The target is a plasmid stabilization system protein from Pseudomonadota.

Target sequence: MRAIRYHDEARLELVHEVGYYTAVSAPLGERFDKAIQSAAKRAAEFPDLGSPYFHGTRRVFPKKFKFSVVYMTHEQEVFILAIAPFRRKPGYWRMRKND

Starting minibinder sequence: MLSEEKVKEVVSEAVKKYAPEVEEVLDVKVKVSPELIQIGVKARTKEGEAKIFLLYARKNKKLRLFVEGENGSLKWKTIPLEAMREVVEDLAKQ

This is the structural model for those sequences.
């Protein structure tokens, strides 16, 4: 399994959404975080099974949450670029590829 | 309004208290938005450099400390707002 690296802005997005769902209830926040971690782990285990996406990326989906975990595959790592809600304009993370 | 020095000082004290593995805070970066006050912290621990995040969510008024785990996962806990109240209030004014 490749190592998982988060872009700093993707971490901030994750932090934001965990905070949002935890304000609804602590169990919901934990479920969201677990769903994101599980999706990222699937991407690291099977990078080619993620759906092709904009700007040469791929995405995987957390269970029961309308988010894309957007990533690139490198030889030694999966680089998570965004934790993107479905409603947000695709590609807003495109400049993060170079970080 | 608080100086960058004072912000770093208050943040450093809070980080060392609620993330005791931290030996030294190396850098503090602040991002303020209508929904969040986000404070990114680069820190040194016995195991090397670590990234820590402090998030104040304006909607629920909770202050949370997030620490990097293995494989890029995050662990977090709610910490008392009093640990950084003056910084949070100052940054909320933008």

Nothing here comes from a binding experiment: every structure and every outcome is a computed prediction.

What does W76H, in the binder's fifth strand, do?

Prediction: The variant ranks worse than its parent, meaning the best design so far. The tryptophan rests against target V18 and D33. Histidine offers less surface, which may matter, but the variant cannot be placed reliably on the target.

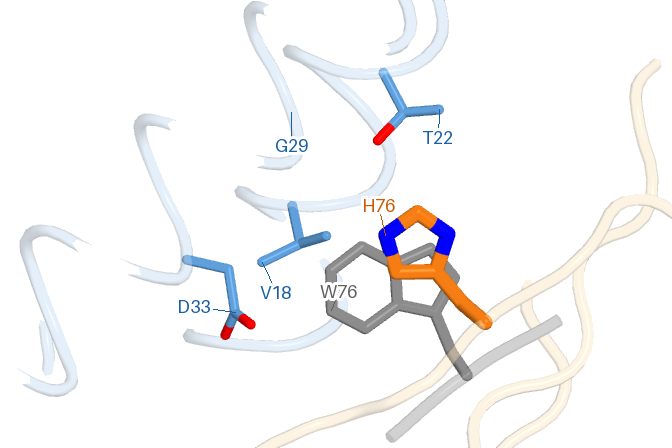
W76H near target V18, T22, G29 and D33, with the old side chain gray, the new one orange and target residues blue. Each close-up shows one of several predicted models, with close polar atoms joined by dashes; the text counts only contacts that most of the models share.

How does Q38Y fare in the second strand?

Prediction: The ranking is essentially unchanged, so the parent stays. Glutamine only grazes target L12, while tyrosine lies against V15 and H16 and hydrogen-bonds to the latter. The added contacts bring no evident advantage.

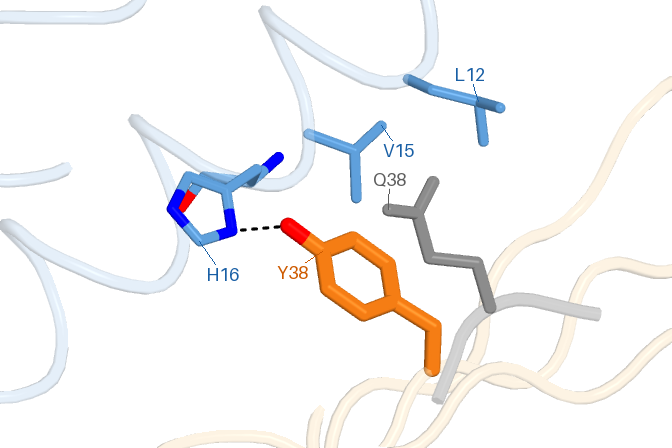
Q38Y beside target L12, V15 and H16.

What about N71I, in the loop before the fifth strand?

Prediction: This edit is predicted to impair binding. Asparagine sits against target I4, but the isoleucine variant has no dependable binding geometry, leaving the cause unclear.

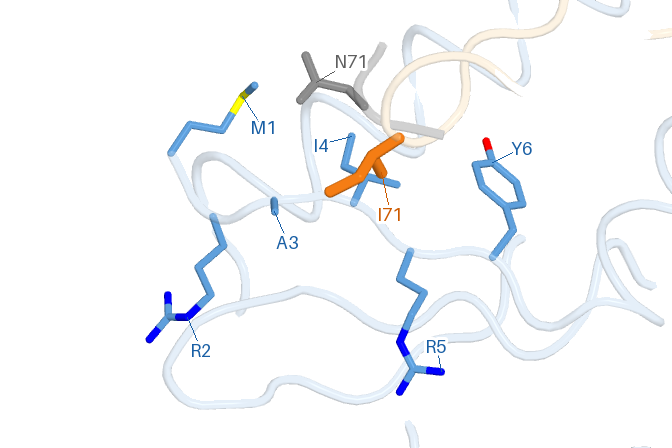
N71I, overlaid on the parent's pose, with target M1 through Y6.

What happens when S73G removes a side chain from the fifth strand?

Prediction: The modelled interface improves, and S73G is carried forward. Serine only brushes target R11 and Q37, whereas glycine makes a backbone hydrogen bond to Q37. Binder L74 also gains contact with target V18 and a backbone hydrogen bond to D33. Glycine may let the strand settle closer.

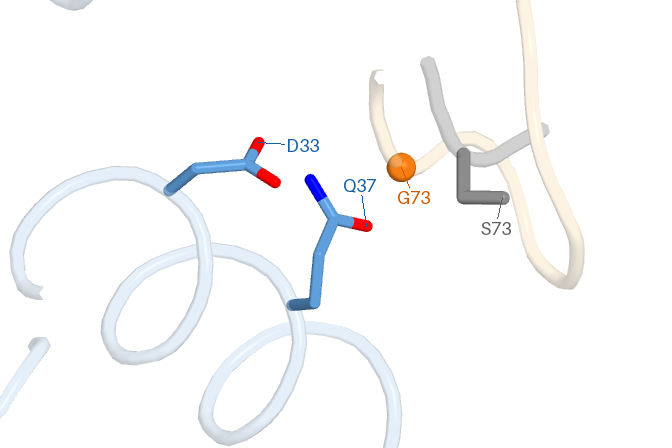
S73G with target D33 and Q37.

How does Q38L/F53S, spanning the second and third strands, compare?

Prediction: Predicted affinity increases greatly, making this the new parent. In the preceding parent, binder Q38 hydrogen-bonds to target H16; leucine instead meets L12 and V15, a natural hydrophobic match. Serine keeps the phenylalanine's contact with target V15 but gives up R11 and L12. Binder K29 and K31 gain salt bridges to target E9, and K31 also reaches L12. This variant alone cannot divide the credit between the edits.

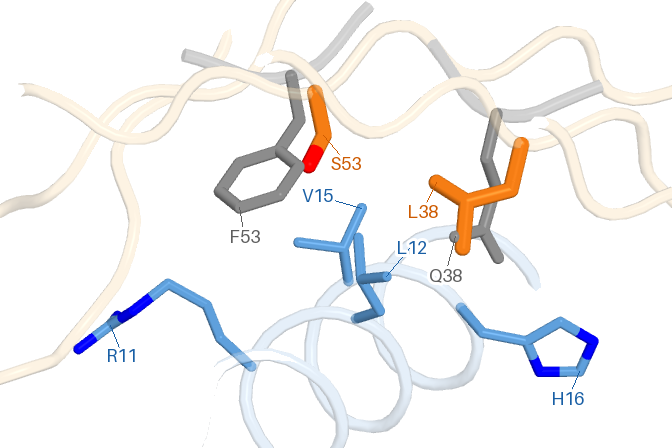
Q38L/F53S among target R11, L12, V15 and H16.

What follows from K51N/F66V, in the third and fourth strands?

Prediction: The modelled interface deteriorates sharply. Asparagine trades the lysine's salt bridge with target D8 for a hydrogen bond and touches R11. Valine retains target V15 but lacks the phenylalanine's reach to V18. Binder L74 also loses target V15 and V18. Gains elsewhere, including a salt bridge from binder K42 to target D8, do not compensate, and either edit could be responsible.

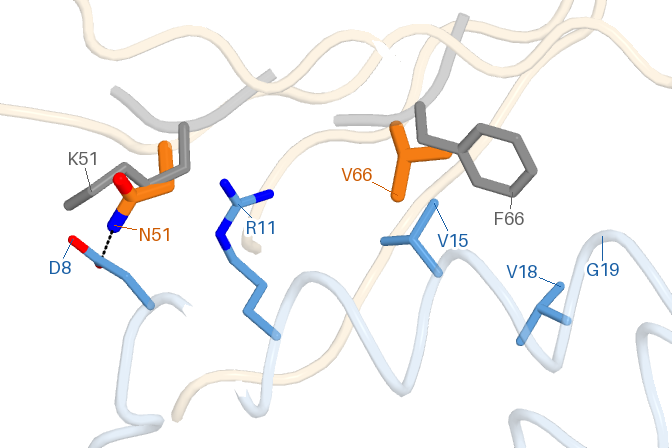
K51N/F66V with target D8, R11, V15, V18 and G19.

And N71F/W76Y, in the fifth strand and the loop before it?

Prediction: It ranks far worse. Binder position 71 moves from a faint contact with target Q37 to lying against M1. The parent's W76 spans target V18, G29, E30 and D33, while tyrosine merely skims T22, and binder L74 loses its backbone bond to D33. The smaller ring is a plausible cause, though it is not tested alone.

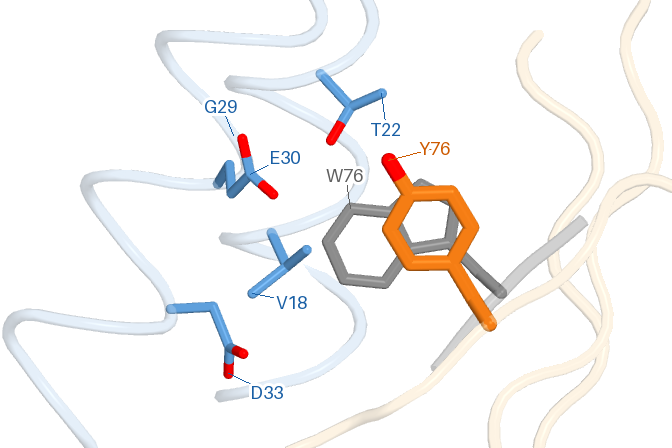
The W76Y edit with target V18, T22, G29, E30 and D33.

What is the effect of G72D, at the start of the fifth strand?

Prediction: Predicted affinity decreases steeply. The glycine's backbone hydrogen-bonds to target R11, and with aspartate no trustworthy pose emerges. An acid near arginine might look attractive, but this spot may need glycine's small size or backbone freedom.

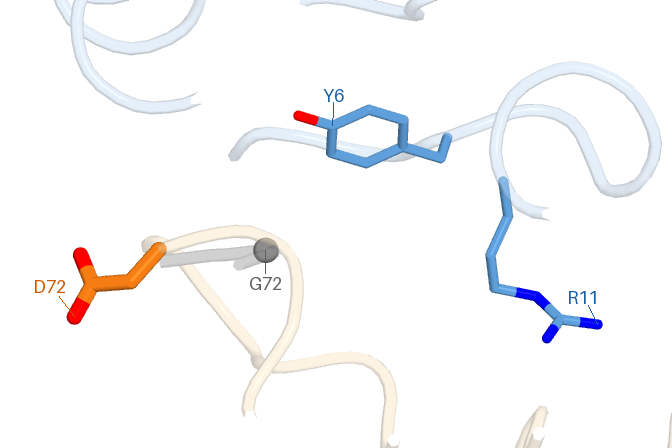
G72D near target Y6 and R11.

Does the loop edit E70I make a difference?

Prediction: Yes, the variant ranks far worse. Glutamate hardly reaches target Q37, and isoleucine makes no lasting contact. Farther away, binder W76 loses target V18 and G29, and binder K31 loses target L12, suggesting an indirect effect on how the binder sits.

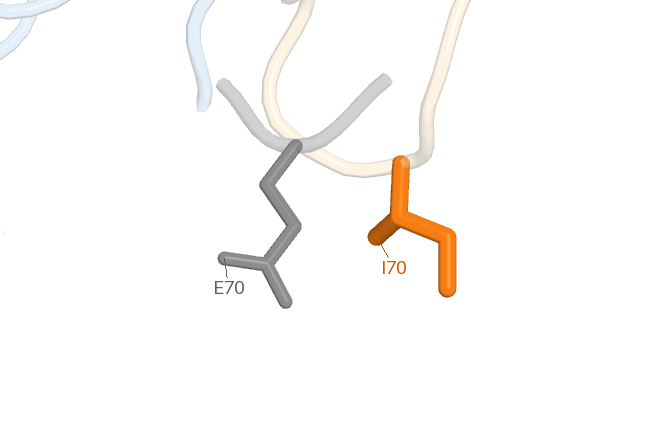
E70I, with the parent overlaid on the new pose and no target residue close enough to draw.

How does the fifth strand respond to W76Q?

Prediction: The modelled interface deteriorates. Glutamine only brushes target V18 and T22, in place of tryptophan's broad contact with V18, G29, E30 and D33. As with histidine and tyrosine, a smaller side chain seems unable to cover this patch.

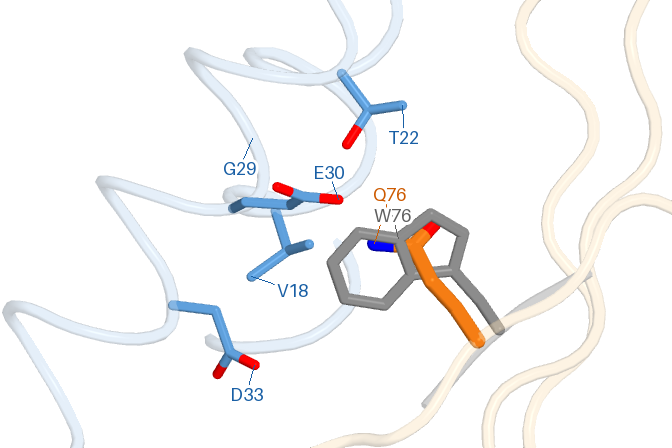
W76Q with target V18, T22, G29, E30 and D33.

What comes of A57Q, in the third strand?

Prediction: It is predicted to improve binding and joins the parent. Alanine scarcely reaches target A23, while glutamine lies against G19 and hydrogen-bonds to its backbone. Glycine leaves the helix backbone accessible, which may suit a long polar side chain. Meanwhile, binder K51 gains contact with target R11, and binder L55 loses target V15 and G19.

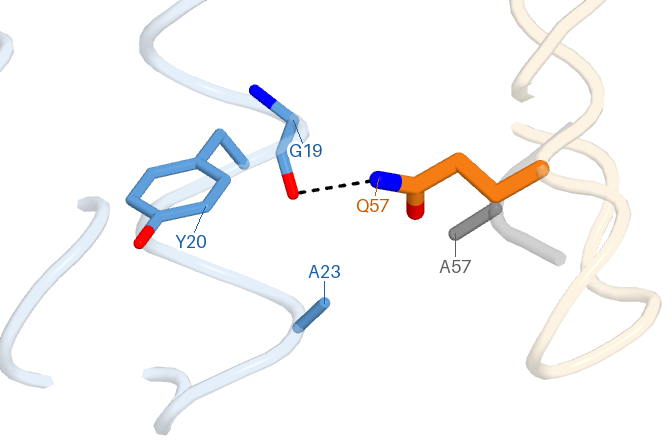
A57Q beside target G19, Y20 and A23.

What if E70S puts a small polar residue in the loop?

Prediction: Predicted affinity decreases. The glutamate's slight contact with target Q37 disappears, and serine finds no stable partner. A new backbone hydrogen bond from binder G72 to Q37 does not rescue the variant.

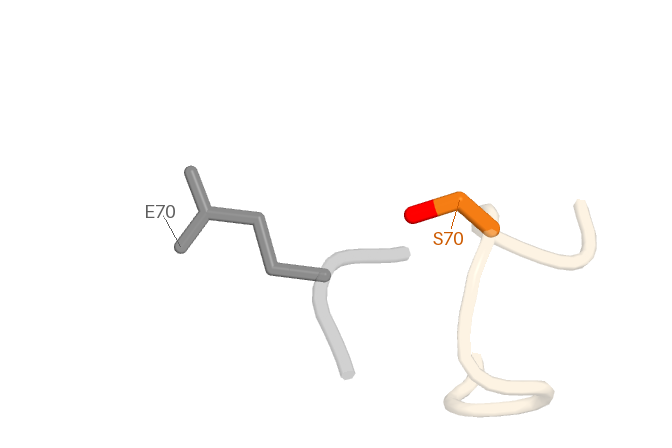
E70S, with the parent overlaid on the new pose and no target residue within drawing range.

And E70L, at the same loop position?

Prediction: This one ranks far worse. Leucine holds no steady contact with the target, and binder K51 now sits close to the like-charged target R11. The glutamate may help through charge balance or loop shape, since its own contacts explain little.

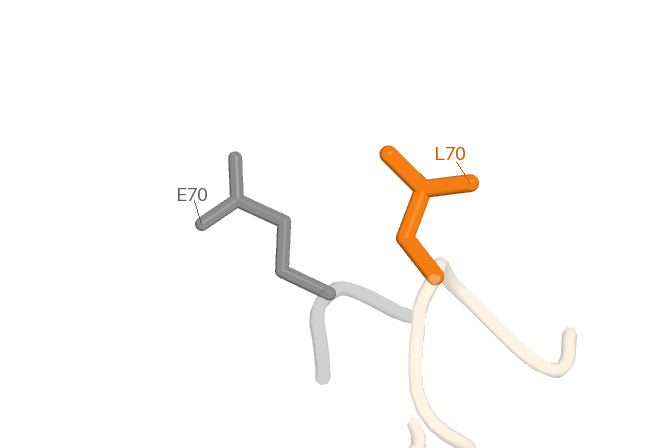
E70L, with no target residue near enough to show.

What does M84L do in the binder's second helix?

Prediction: Predicted affinity stays about level, and the edit is not kept. Neither methionine nor leucine makes a persistent target contact, consistent with a conservative swap outside the interface.

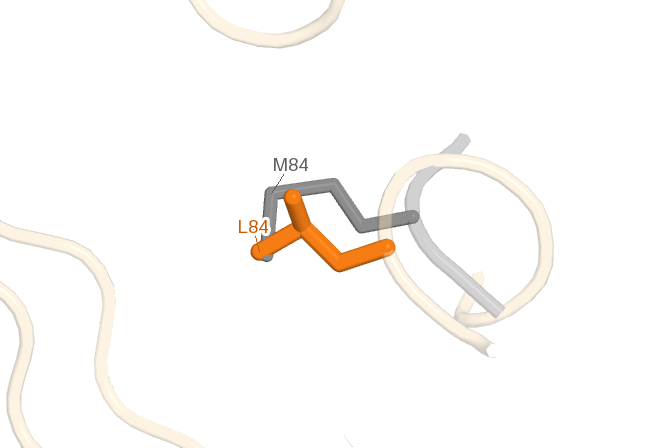
M84L, with no target residue close enough to appear.

How does L74H/W76Y fare in the fifth strand?

Prediction: The pair is predicted to impair binding severely. Histidine keeps the leucine's contacts with target L14 and V15 and its backbone bond to D33, and adds a hydrogen bond to D33, but loses V18. Tyrosine only grazes target T22, A26 and E30. Both positions thus give up V18, and the new polar bond apparently cannot make up for the lost packing.

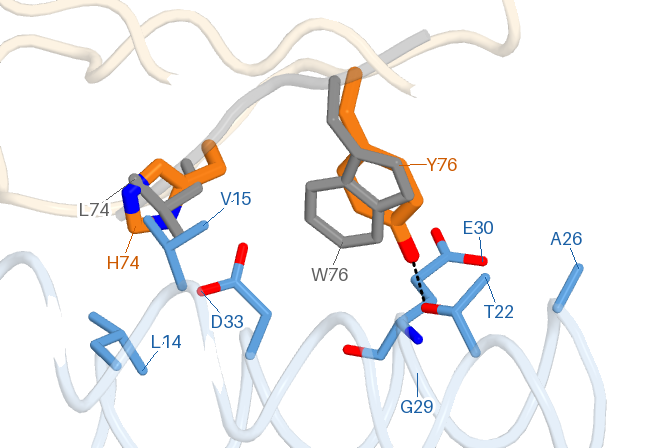
L74H/W76Y with target L14, V15, T22, A26, G29, E30 and D33.

What happens when S53F returns phenylalanine to the third strand?

Prediction: The modelled interface deteriorates greatly. Serine touches only target V15, while phenylalanine covers R11, L12 and V15, and binder K51 loses its contact with R11. This variant isolates position 53 and favors serine in this parent, perhaps because the ring crowds the target helix.

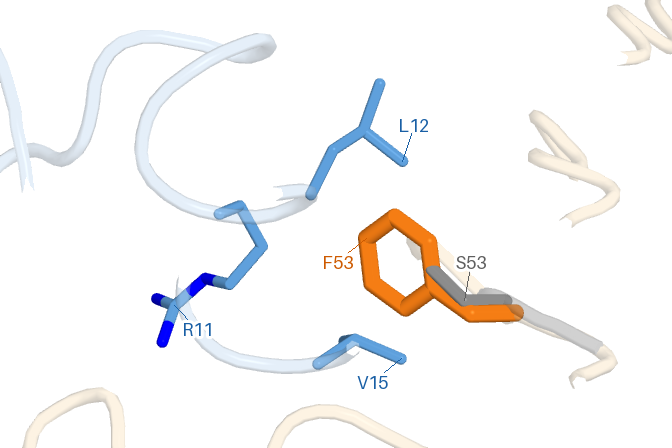
S53F against target R11, L12 and V15.

Where does F66V/E70Q, in the fourth strand and the following loop, rank?

Prediction: It ranks far worse than the parent. Valine again keeps target V15 and loses V18, and glutamine drops the faint contact with Q37. Binder L74 also loses its backbone bond to target D33. Both positions figure in other poorly ranked variants, so neither edit can take all the blame.

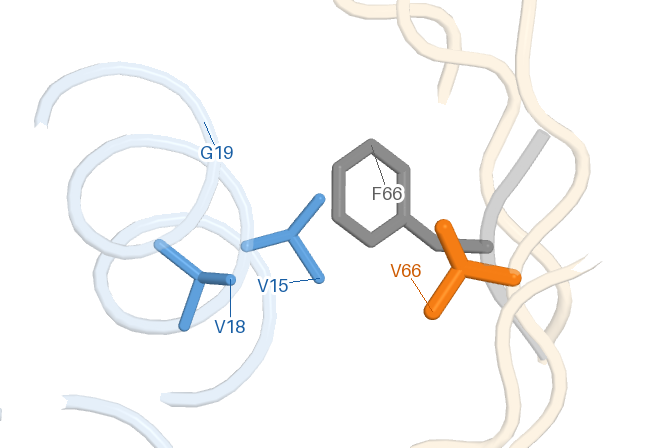
The F66V edit with target V15, V18 and G19.

What does E68S do in the fourth strand?

Prediction: Predicted affinity increases, and the edit is kept. Glutamate forms a salt bridge with target R11, which the new serine hardly touches. Binder S53 now hydrogen-bonds to R11, and binder G72 gains a backbone bond to target Q37. Against that, binder K51 comes close to the positive charge of R11, and binder Q57 loses its packing against target G19. A shorter side chain may give R11 room to settle, though the contacts leave the reason uncertain.

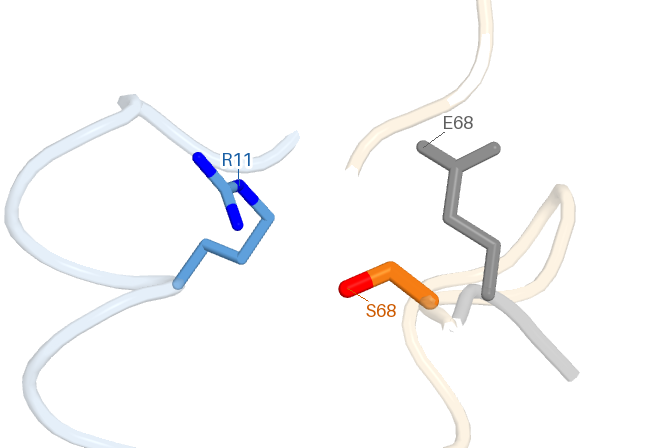
E68S beside target R11.

The best design overall carries Q38L/F53S/A57Q/E68S/S73G and ranks far better than the start, with a confidently modelled interface.

Final sequence: MLSEEKVKEVVSEAVKKYAPEVEEVLDVKVKVSPELILIGVKARTKEGEAKISLLYQRKNKKLRLFVSGENGGLKWKTIPLEAMREVVEDLAKQ

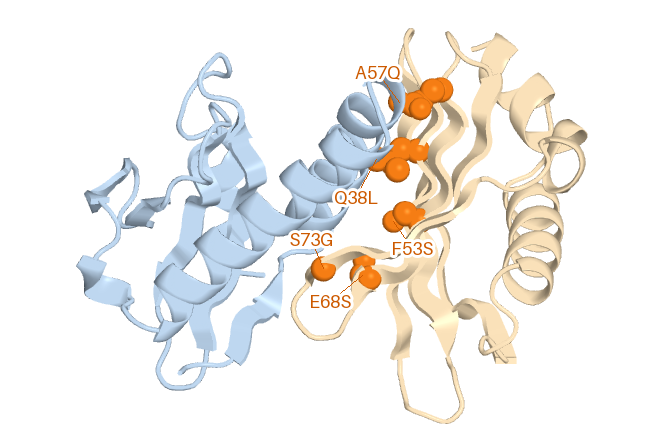
The final complex, with the target pale blue, the binder pale orange and side chains that differ from the start as orange spheres.

The predictions favor a binder that lays hydrophobic strand residues across the target's helices: L36 against target H16, L38 against L12 and V15, F66 against V15 and V18, and L74 against L14, V15 and V18. At binder position 76 they favor tryptophan, whose broad ring spans target V18, G29, E30 and D33.

Around this core, binder lysines 29, 31, 42 and 51 pair with target E9 and D8, and glutamine at binder position 57 reaches the backbone of target G19. Small residues are preferred where the fit appears tight: serines at binder positions 53 and 68 near target R11, and glycines at 72 and 73, whose backbones bond to target Q37.

The predictions argue against shrinking binder W76, restoring phenylalanine at 53, placing isoleucine at 71 or aspartate at 72, and replacing E70, however little it touches. Variants that replace binder F66 or L74 also fare poorly, although those edits appear only alongside others. On this target, adding contacts does not reliably raise predicted affinity, and leaving room can be worth more.